Designing a minibinder against the GAIN-B domain of rat adhesion G protein-coupled receptor L3

The target, the receptor's GAIN-B domain: DIVRENTDNIQLEVARLSTEGNLEDLKFPENTGHGSTIQLSANTLKQNGRNGEIRVAFVLYNNLGPYLSTENASMKLGTEAMSTNHSVIVNSPVITAAINKEFSNKVYLADPVVFTVKHIKQSEENFNPNCSFWSYSKRTMTGYWSTQGCRLLTTNKTHTTCSCNHLTNFAVLMAHVEVK

The starting binder, 72 residues long: KKKKKKKKKKKKSGNFDPFFLFLLLQLPKDSAERVLDIMDPDYDYADLKRIYEEKFKDGKNPSEALKKFLKQ

Computed backbone of the complex, before any changes:
């Protein structure tokens, strides 16, 4: 009914759920402590059911971000940040929610997905958090980070919380100014 | 009971999601089979290796970074 797996690089939860009864919001991982989380509303689950059920996968990729290019990332920068030499980094784990095997394709949601990610580099040289998803084209077989359909809810020095109107693979990107 | 030849039709590799494929290949076989049975039961574990060989092994696909990640 449910599969949970935890390796050095990933934490995973996969389940087939009935949509014909009372559903609660799903939060992954359940024991989040100081880590990263993603949550789907019960309404999202009910609206995307097929034949009275829904198949859901949550994945947290602990170390994937540095391997995904930030070239062509669509970042929104403040005026002062635009005048500063900086680089763009993926400053969080990649966190994923997928339903019915739609991992790379957008599944648009009436109730947004909400995720919170712990920053990888927690220093003042990292700023301008951008709630992003990996936008992948099957036609060109390429991808890039986009902010379309995502917005920032809260951020502090250790965590950023985002809301997105679709399901894909998410992360928080930041501008980084090297000191020294 | 002899379910001898469930006609094992090879599934097309073109629609298999690259993130899902490389996630499954990261897992122990038993776990990957259970995940596949839940998320996409029309595929079996042997299909994963075939799809990888056909579409992704030479690094021409968008999963190059994920492939490097999985080899850690």
């Amino acid at each position: 009914d449910i599969v949970r797996e935890n390796t050095d690089n990933i934490q995973l939860e996969v389940a087939r759920l009935s949509t014909e009864g009372n559903l609660e919001d799903l939060k992954f991982p359940e024991n989040t402590g100081h880590g990263s989380t993603i949550q789907l509303s019960a309404n999202t689950l009910k609206q995307n059911g097929r034949n009275g059920e829904i198949r859901v996968a949550f994945v947290l990729y602990n170390n994937l971000g540095p391997y995904l290019s930030t070239e062509n990332a669509s970042m929104k920068l403040g005026t002062e940040a635009m005048s500063t030499n900086h680089s763009v980094i993926v400053n969080s784990p990649v966190i994923t929610a997928a339903i019915n095997k739609e991992f790379s394709n957008k599944v648009y949601l009436a109730d947004p997905v909400v995720f919170t990610v712990k920053h990888i580099k927690q220093s003042e040289e990292n700023f301008n958090p951008n709630c992003s998803f990996w936008s992948y084209s099957k036609r060109t077989m390429t991808g890039y980070w986009s902010t379309q359909g995502c917005r920032l809810l809260t951020t502090n020095k250790t965590h950023t919380t985002c809301s997105c109107n679709h399901l894909t693979n998410f992360a928080v990107l930041m501008a980084h100014v090297e000191v020294k | 009971k002899k379910k001898k030849k469930k006609k094992k039709k090879k599934k097309k590799s073109g629609n298999f999601d690259p993130f899902f494929l490389f996630l499954l290949l990261q897992l122990p076989k038993d776990s990957a089979e259970r995940v596949l049975d839940i998320m996409d039961p029309d595929y079996d574990y042997a299909d994963l290796k075939r799809i990888y060989e056909e579409k992704f092994k030479d690094g021409k696909n968008p999963s190059e970074a994920l492939k490097k990640f999985l080899k850690q």

The site is largely hydrophobic. The target's strands present V3, I10, L12, V14, A57 and V59, with F103 on a nearby loop, while L64, Y67, L68, W134 and Y136 form a patch rich in aromatic rings. The starting binder covers this surface mainly with helix 2 (P18, F19, F20, L23), helix 3 (V35, I38, M39) and helix 5 (A65, F69).

All structures and binding outcomes here are computed rather than measured. Each round edits the running best, which is at first the starting binder.

1. If V35A is applied to the binder, predicted binding stays about flat. In helix 3, valine touches the target's V3 and V14, whereas alanine reaches only V14. The lost contact appears to matter little, but the edit brings no advantage, so V35 stays.

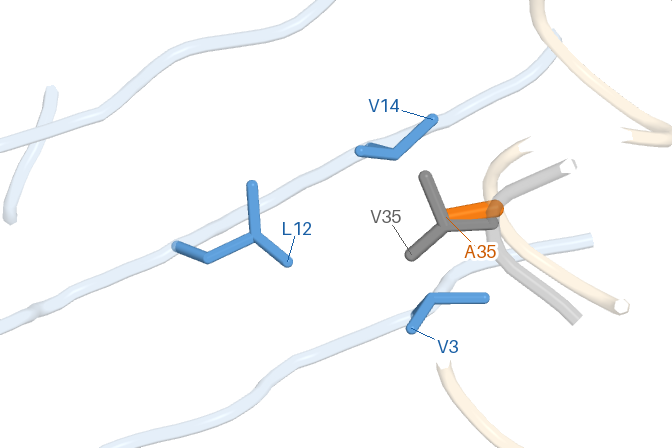
V35A beside the target's V3, L12 and V14, with the old side chain gray, the new one orange and target residues blue. Each close-up shows one of several predicted models, with close polar atoms joined by dashes; the text goes by what most predictions agree on, which may be fewer bonds.

2. The binder carrying L66F is predicted to outperform the running best. Leucine at this helix 5 position has no lasting contact with the target, while phenylalanine rests against the target's L64. The larger ring probably bridges a hydrophobic gap. Elsewhere, binder N61 gains contact with target W134, and binder D40 loses its salt bridge to target K101. L66F is carried forward.

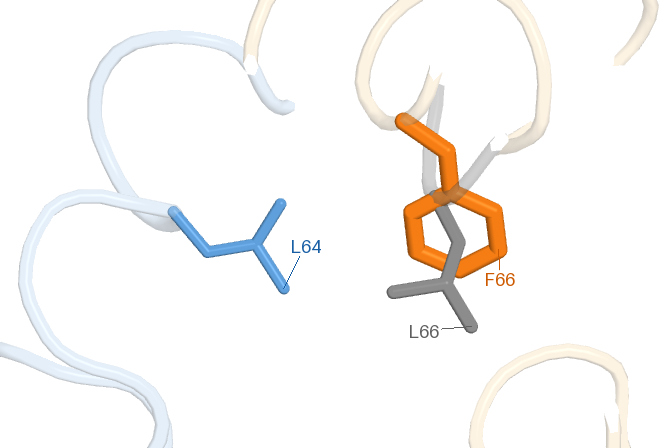
L66F beside the target's L64.

3. Introducing P62R sharply decreases predicted affinity. Proline, at the start of helix 5, lies against the target's W134, but arginine finds no stable partner, and the binder's neighboring N61 also loses W134. A long, charged side chain seems poorly suited to this spot beside the indole ring. P62 stays.

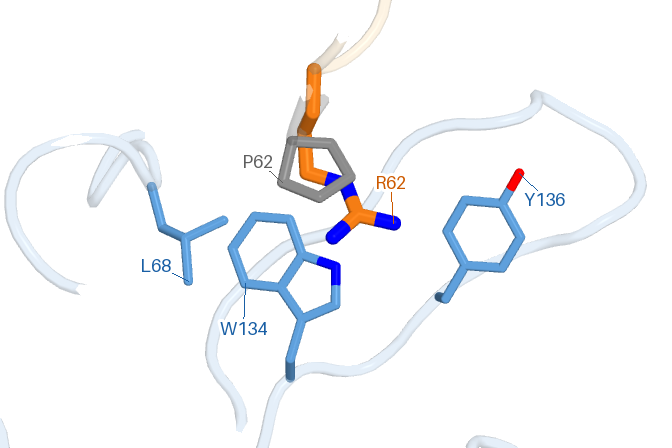
P62R with the target's L68, W134 and Y136.

4. With D40M applied, predicted binding goes up. The aspartate in this binder loop no longer has a steady partner, and methionine only grazes the target's K101. Binder F69 gains contact with target I10, but these small shifts do not clearly explain the improvement. D40M is carried forward.

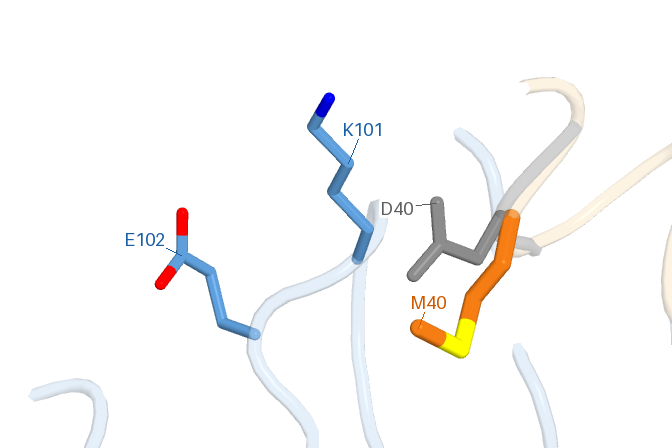
D40M near the target's K101 and E102.

5. The binder carrying F20W and L70Q outperforms the running best in modelled binding. In helix 2, tryptophan keeps phenylalanine's contact with the target's F103 and also reaches A57. Position 70, in helix 5, engages the target neither before nor after. Wider hydrophobic coverage by the indole is a plausible cause, though neither edit is tested alone. Both are carried forward.

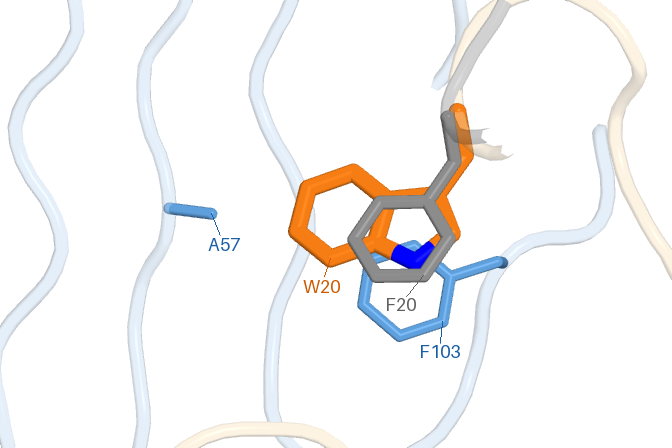
F20W with the target's A57 and F103.

6. Introducing F19I decreases predicted affinity. In helix 2, F19 nestles among the target's Y61, L64, L68, V94, W134 and N169, and its backbone hydrogen-bonds to Y61. Isoleucine loses that bond along with L64, L68 and V94. It is still hydrophobic, so the pocket probably needs the size and shape of the ring as well. F19 stays.

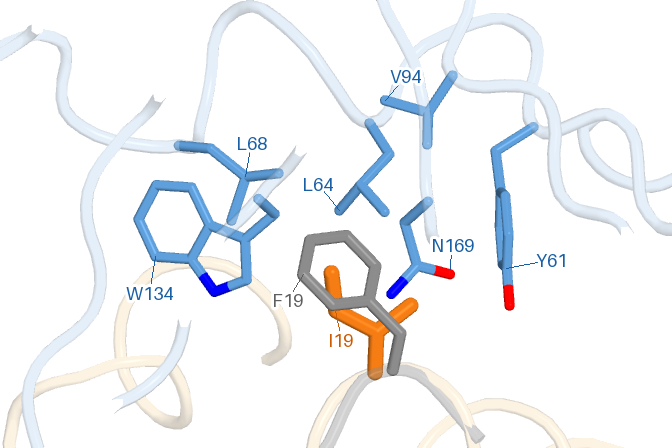
F19I among the target's Y61, L64, L68, V94, W134 and N169.

7. If P18R is applied, predicted binding falls steeply. Proline, early in helix 2, leans on the target's Y136. Arginine keeps that contact and adds a hydrogen bond to it, so the contacts do not explain the loss. Proline's rigidity may help to shape the start of the helix. P18 stays.

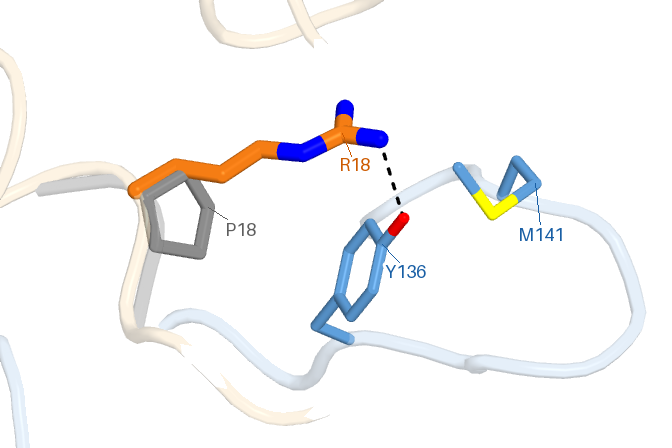
P18R beside the target's Y136 and M141.

8. The binder carrying F19Y and I38R is predicted to fall far short of the running best. Tyrosine retains only L68 and W134 of the target pocket, perhaps because its hydroxyl is hard to accommodate. In helix 3, arginine keeps isoleucine's contact with target V14 and its backbone hydrogen bond to R55, and forms a salt bridge with target D1. The disrupted pocket is a likely cause, but either edit could contribute. Neither is kept.

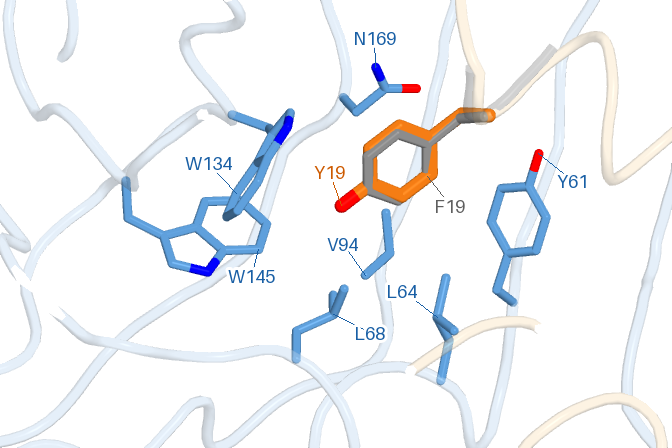
F19Y among target residues including Y61, L64, L68, V94 and W134.

9. Introducing L23H greatly decreases computed affinity. Leucine in helix 2 touches the target's I10 and V59, and histidine exchanges I10 for Y61. Burying a polar ring on this hydrophobic surface without a hydrogen bond is probably costly. The edit is dropped.

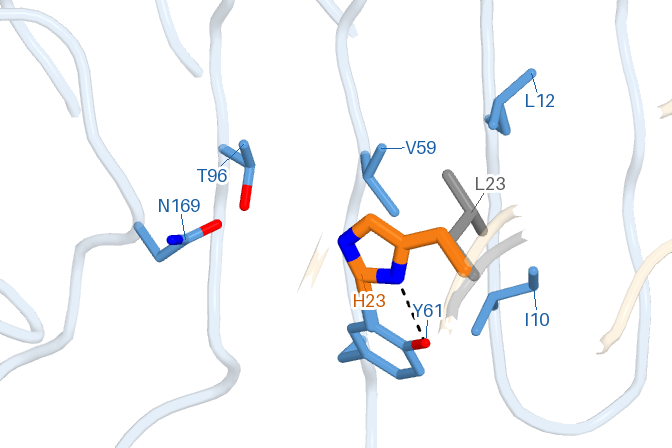
L23H with target residues including I10, V59 and Y61.

10. With K10D applied, predicted binding stays about level. Neither side chain at this helix 1 position makes a lasting contact with the target, which probably explains why reversing the charge matters so little. K10 stays.

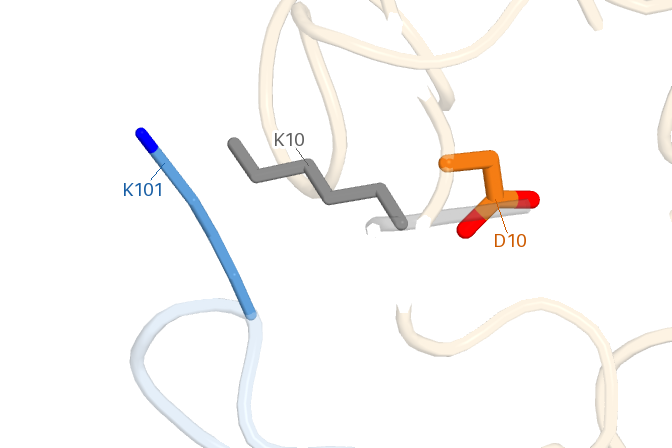
K10D with the target's K101.

11. The binder carrying R34Q roughly matches the running best in predicted binding. In helix 3, arginine touches the target's V3 and hydrogen-bonds to the backbone of I2. Glutamine keeps only the V3 contact, suggesting that the bond adds little, as is common where water can compete for it. R34 stays.

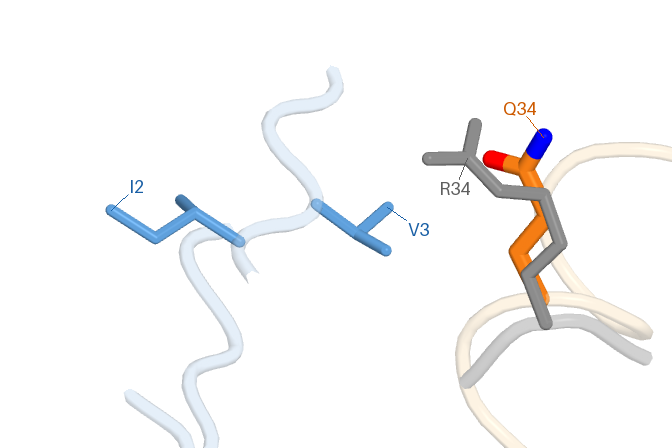
R34Q beside the target's I2 and V3.

12. Introducing A65L decreases predicted affinity. Alanine in helix 5 sits against the target's Y67 and L68. Leucine trades Y67 for W134, while the binder's N61 and P62 both lose their contact with that tryptophan. The extra bulk may disturb the seating of the helix. A65 stays.

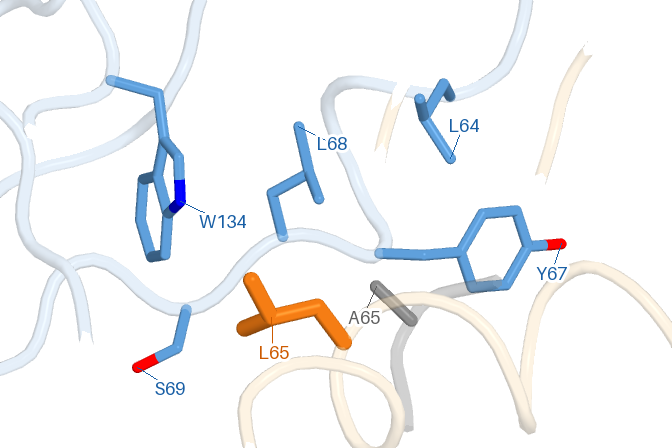
A65L with the target's L64, Y67, L68, S69 and W134.

13. If K10A and A65L are applied together, predicted binding goes down. Position 10 remains out of contact. This time leucine keeps alanine's target partners, Y67 and L68, but binder N61 again loses target W134. The outcome resembles that of A65L alone, with no sign of rescue by K10A. Neither is kept.

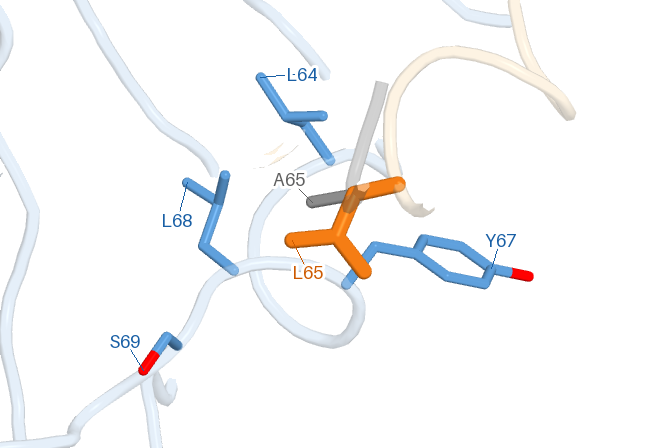
A65L with the target's L64, Y67, L68 and S69.

14. The binder carrying A65V is predicted to underperform the running best by a wide margin. Valine touches the same target residues as alanine, Y67 and L68, while binder I38 loses target D1 and binder F69 loses target I10. The local contacts do not account for so large a drop. Valine branches close to the backbone, which may both crowd a tight interface and destabilize the helix. A65 stays.

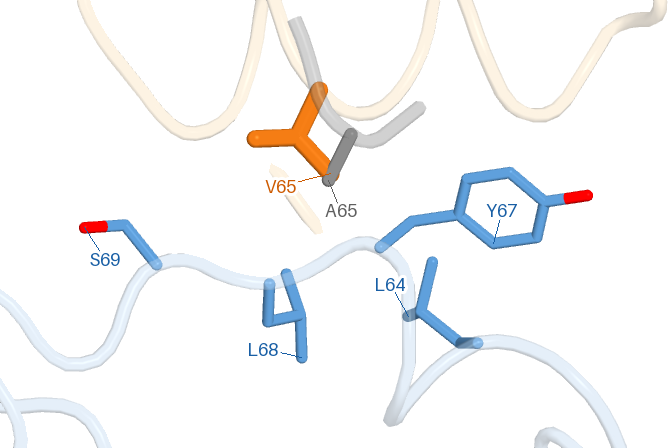
A65V with the target's L64, Y67, L68 and S69.

15. Introducing A65L with K68R lowers modelled affinity. Leucine now meets the target's L64 and L68 instead of Y67 and L68. One helical turn along, arginine rests on target Y67 as lysine does. Binder N61 once more loses target W134, consistent with leucine being too bulky at position 65. Both edits are dropped.

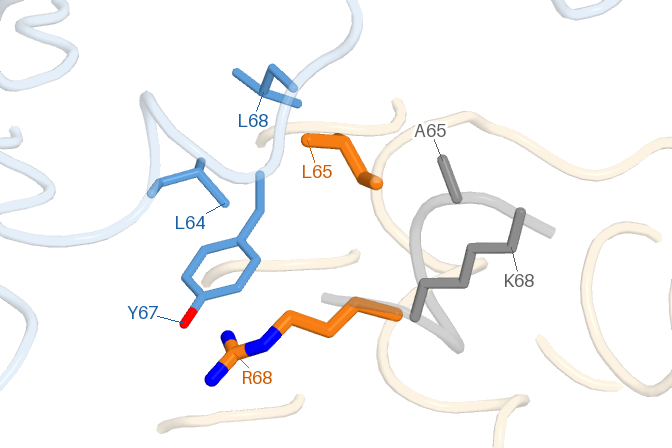
A65L and K68R near the target's L64, Y67 and L68, with the old binder overlaid on the new pose.

16. If L23A and P62Q are applied, predicted binding goes up. Alanine keeps the target's V59 and exchanges I10 for Y61, as histidine does in round 9, but brings no polar ring. Glutamine preserves proline's contact with target W134, adds Y136, and hydrogen-bonds to W134 and the backbone of M141 and G143. Its neutral amide, both donor and acceptor, may suit this site in a way that arginine does not. The edits' separate contributions are unknown, and both are carried forward.

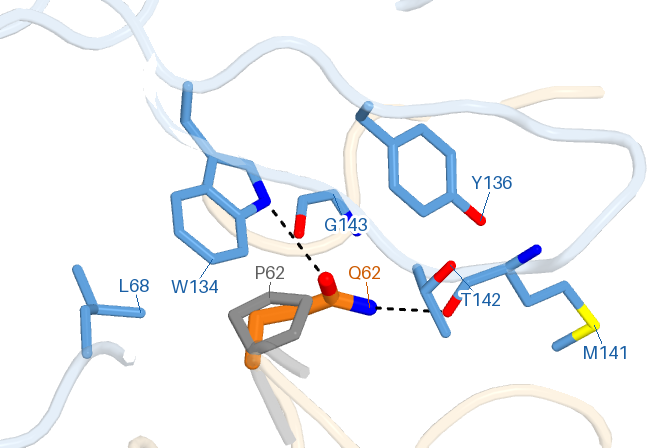
P62Q with target residues including W134, Y136, M141 and G143.

17. The binder carrying L48V is predicted to bind about as well as the running best. Neither residue at this helix 4 position engages the target, and the binder's fold seems to tolerate the smaller side chain. L48 stays.

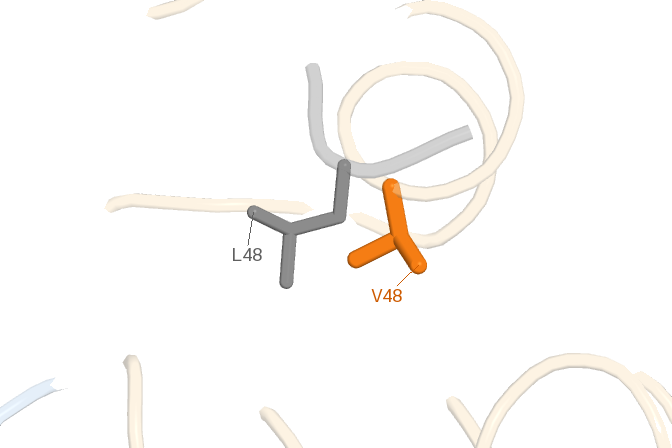
L48V, with no target residue close enough to be drawn.

18. Introducing F19I and F22Y sharply decreases predicted affinity. Isoleucine keeps most of the target pocket this time but again loses V94. Also in helix 2, F22 only brushes target Y61, whereas tyrosine hydrogen-bonds to target N9. Binder D17 loses its backbone hydrogen bond with target F103. F19I is unfavorable alone in round 6, but the larger loss here cannot be assigned to either edit. Neither is kept.

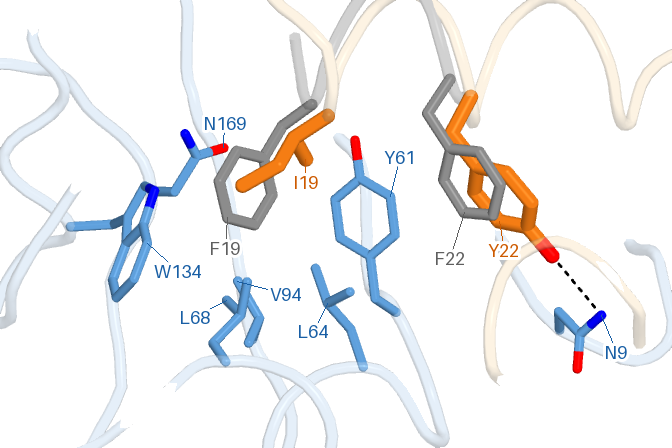
F19I and F22Y with target residues including N9, Y61, V94 and W134.

The overall best is the design from round 16, which carries F20W, L23A, D40M, P62Q, L66F and L70Q. It is predicted to bind far better than the starting binder, and its interface is modelled with confidence.

Its sequence: KKKKKKKKKKKKSGNFDPFWLFALLQLPKDSAERVLDIMMPDYDYADLKRIYEEKFKDGKNQSEAFKKFQKQ

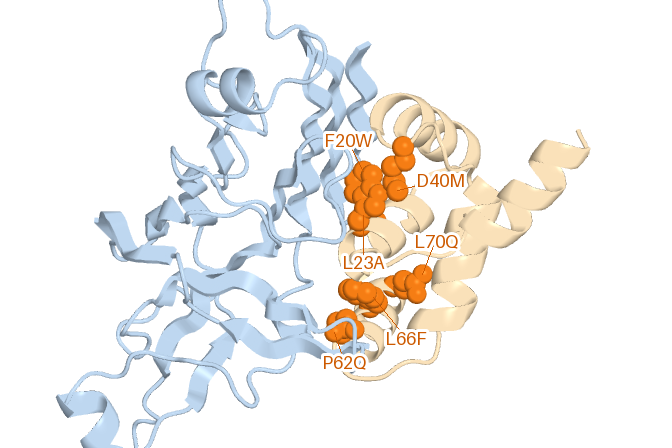
The final complex, with the target pale blue, the binder pale orange and side chains that differ from the start as orange spheres.

The predictions favor a binder with an aromatic core to its interface. Binder F19 fills the target pocket lined by Y61, L64, L68, V94 and W134, and every design that replaces it loses V94 and fares worse. Binder F66 and F69 meet the target's L64, while W20, introduced together with Q70, covers the target's A57, V59 and F103. In helix 3, the hydrophobic I38 and M39 lie along the target's strands, and in the following loop methionine is preferred to aspartate at position 40.

Around that core, the predictions favor proline at binder position 18 and alanine at 65, along with the pairing of a small nonpolar residue at 23 and a hydrogen-bonding glutamine at 62. Positions 10, 34, 35 and 48 tolerate the single edits tried without benefiting. The changes to avoid are arginine at 18 or 62, histidine at 23, added bulk or branching at 65, and loss of the phenylalanine at 19.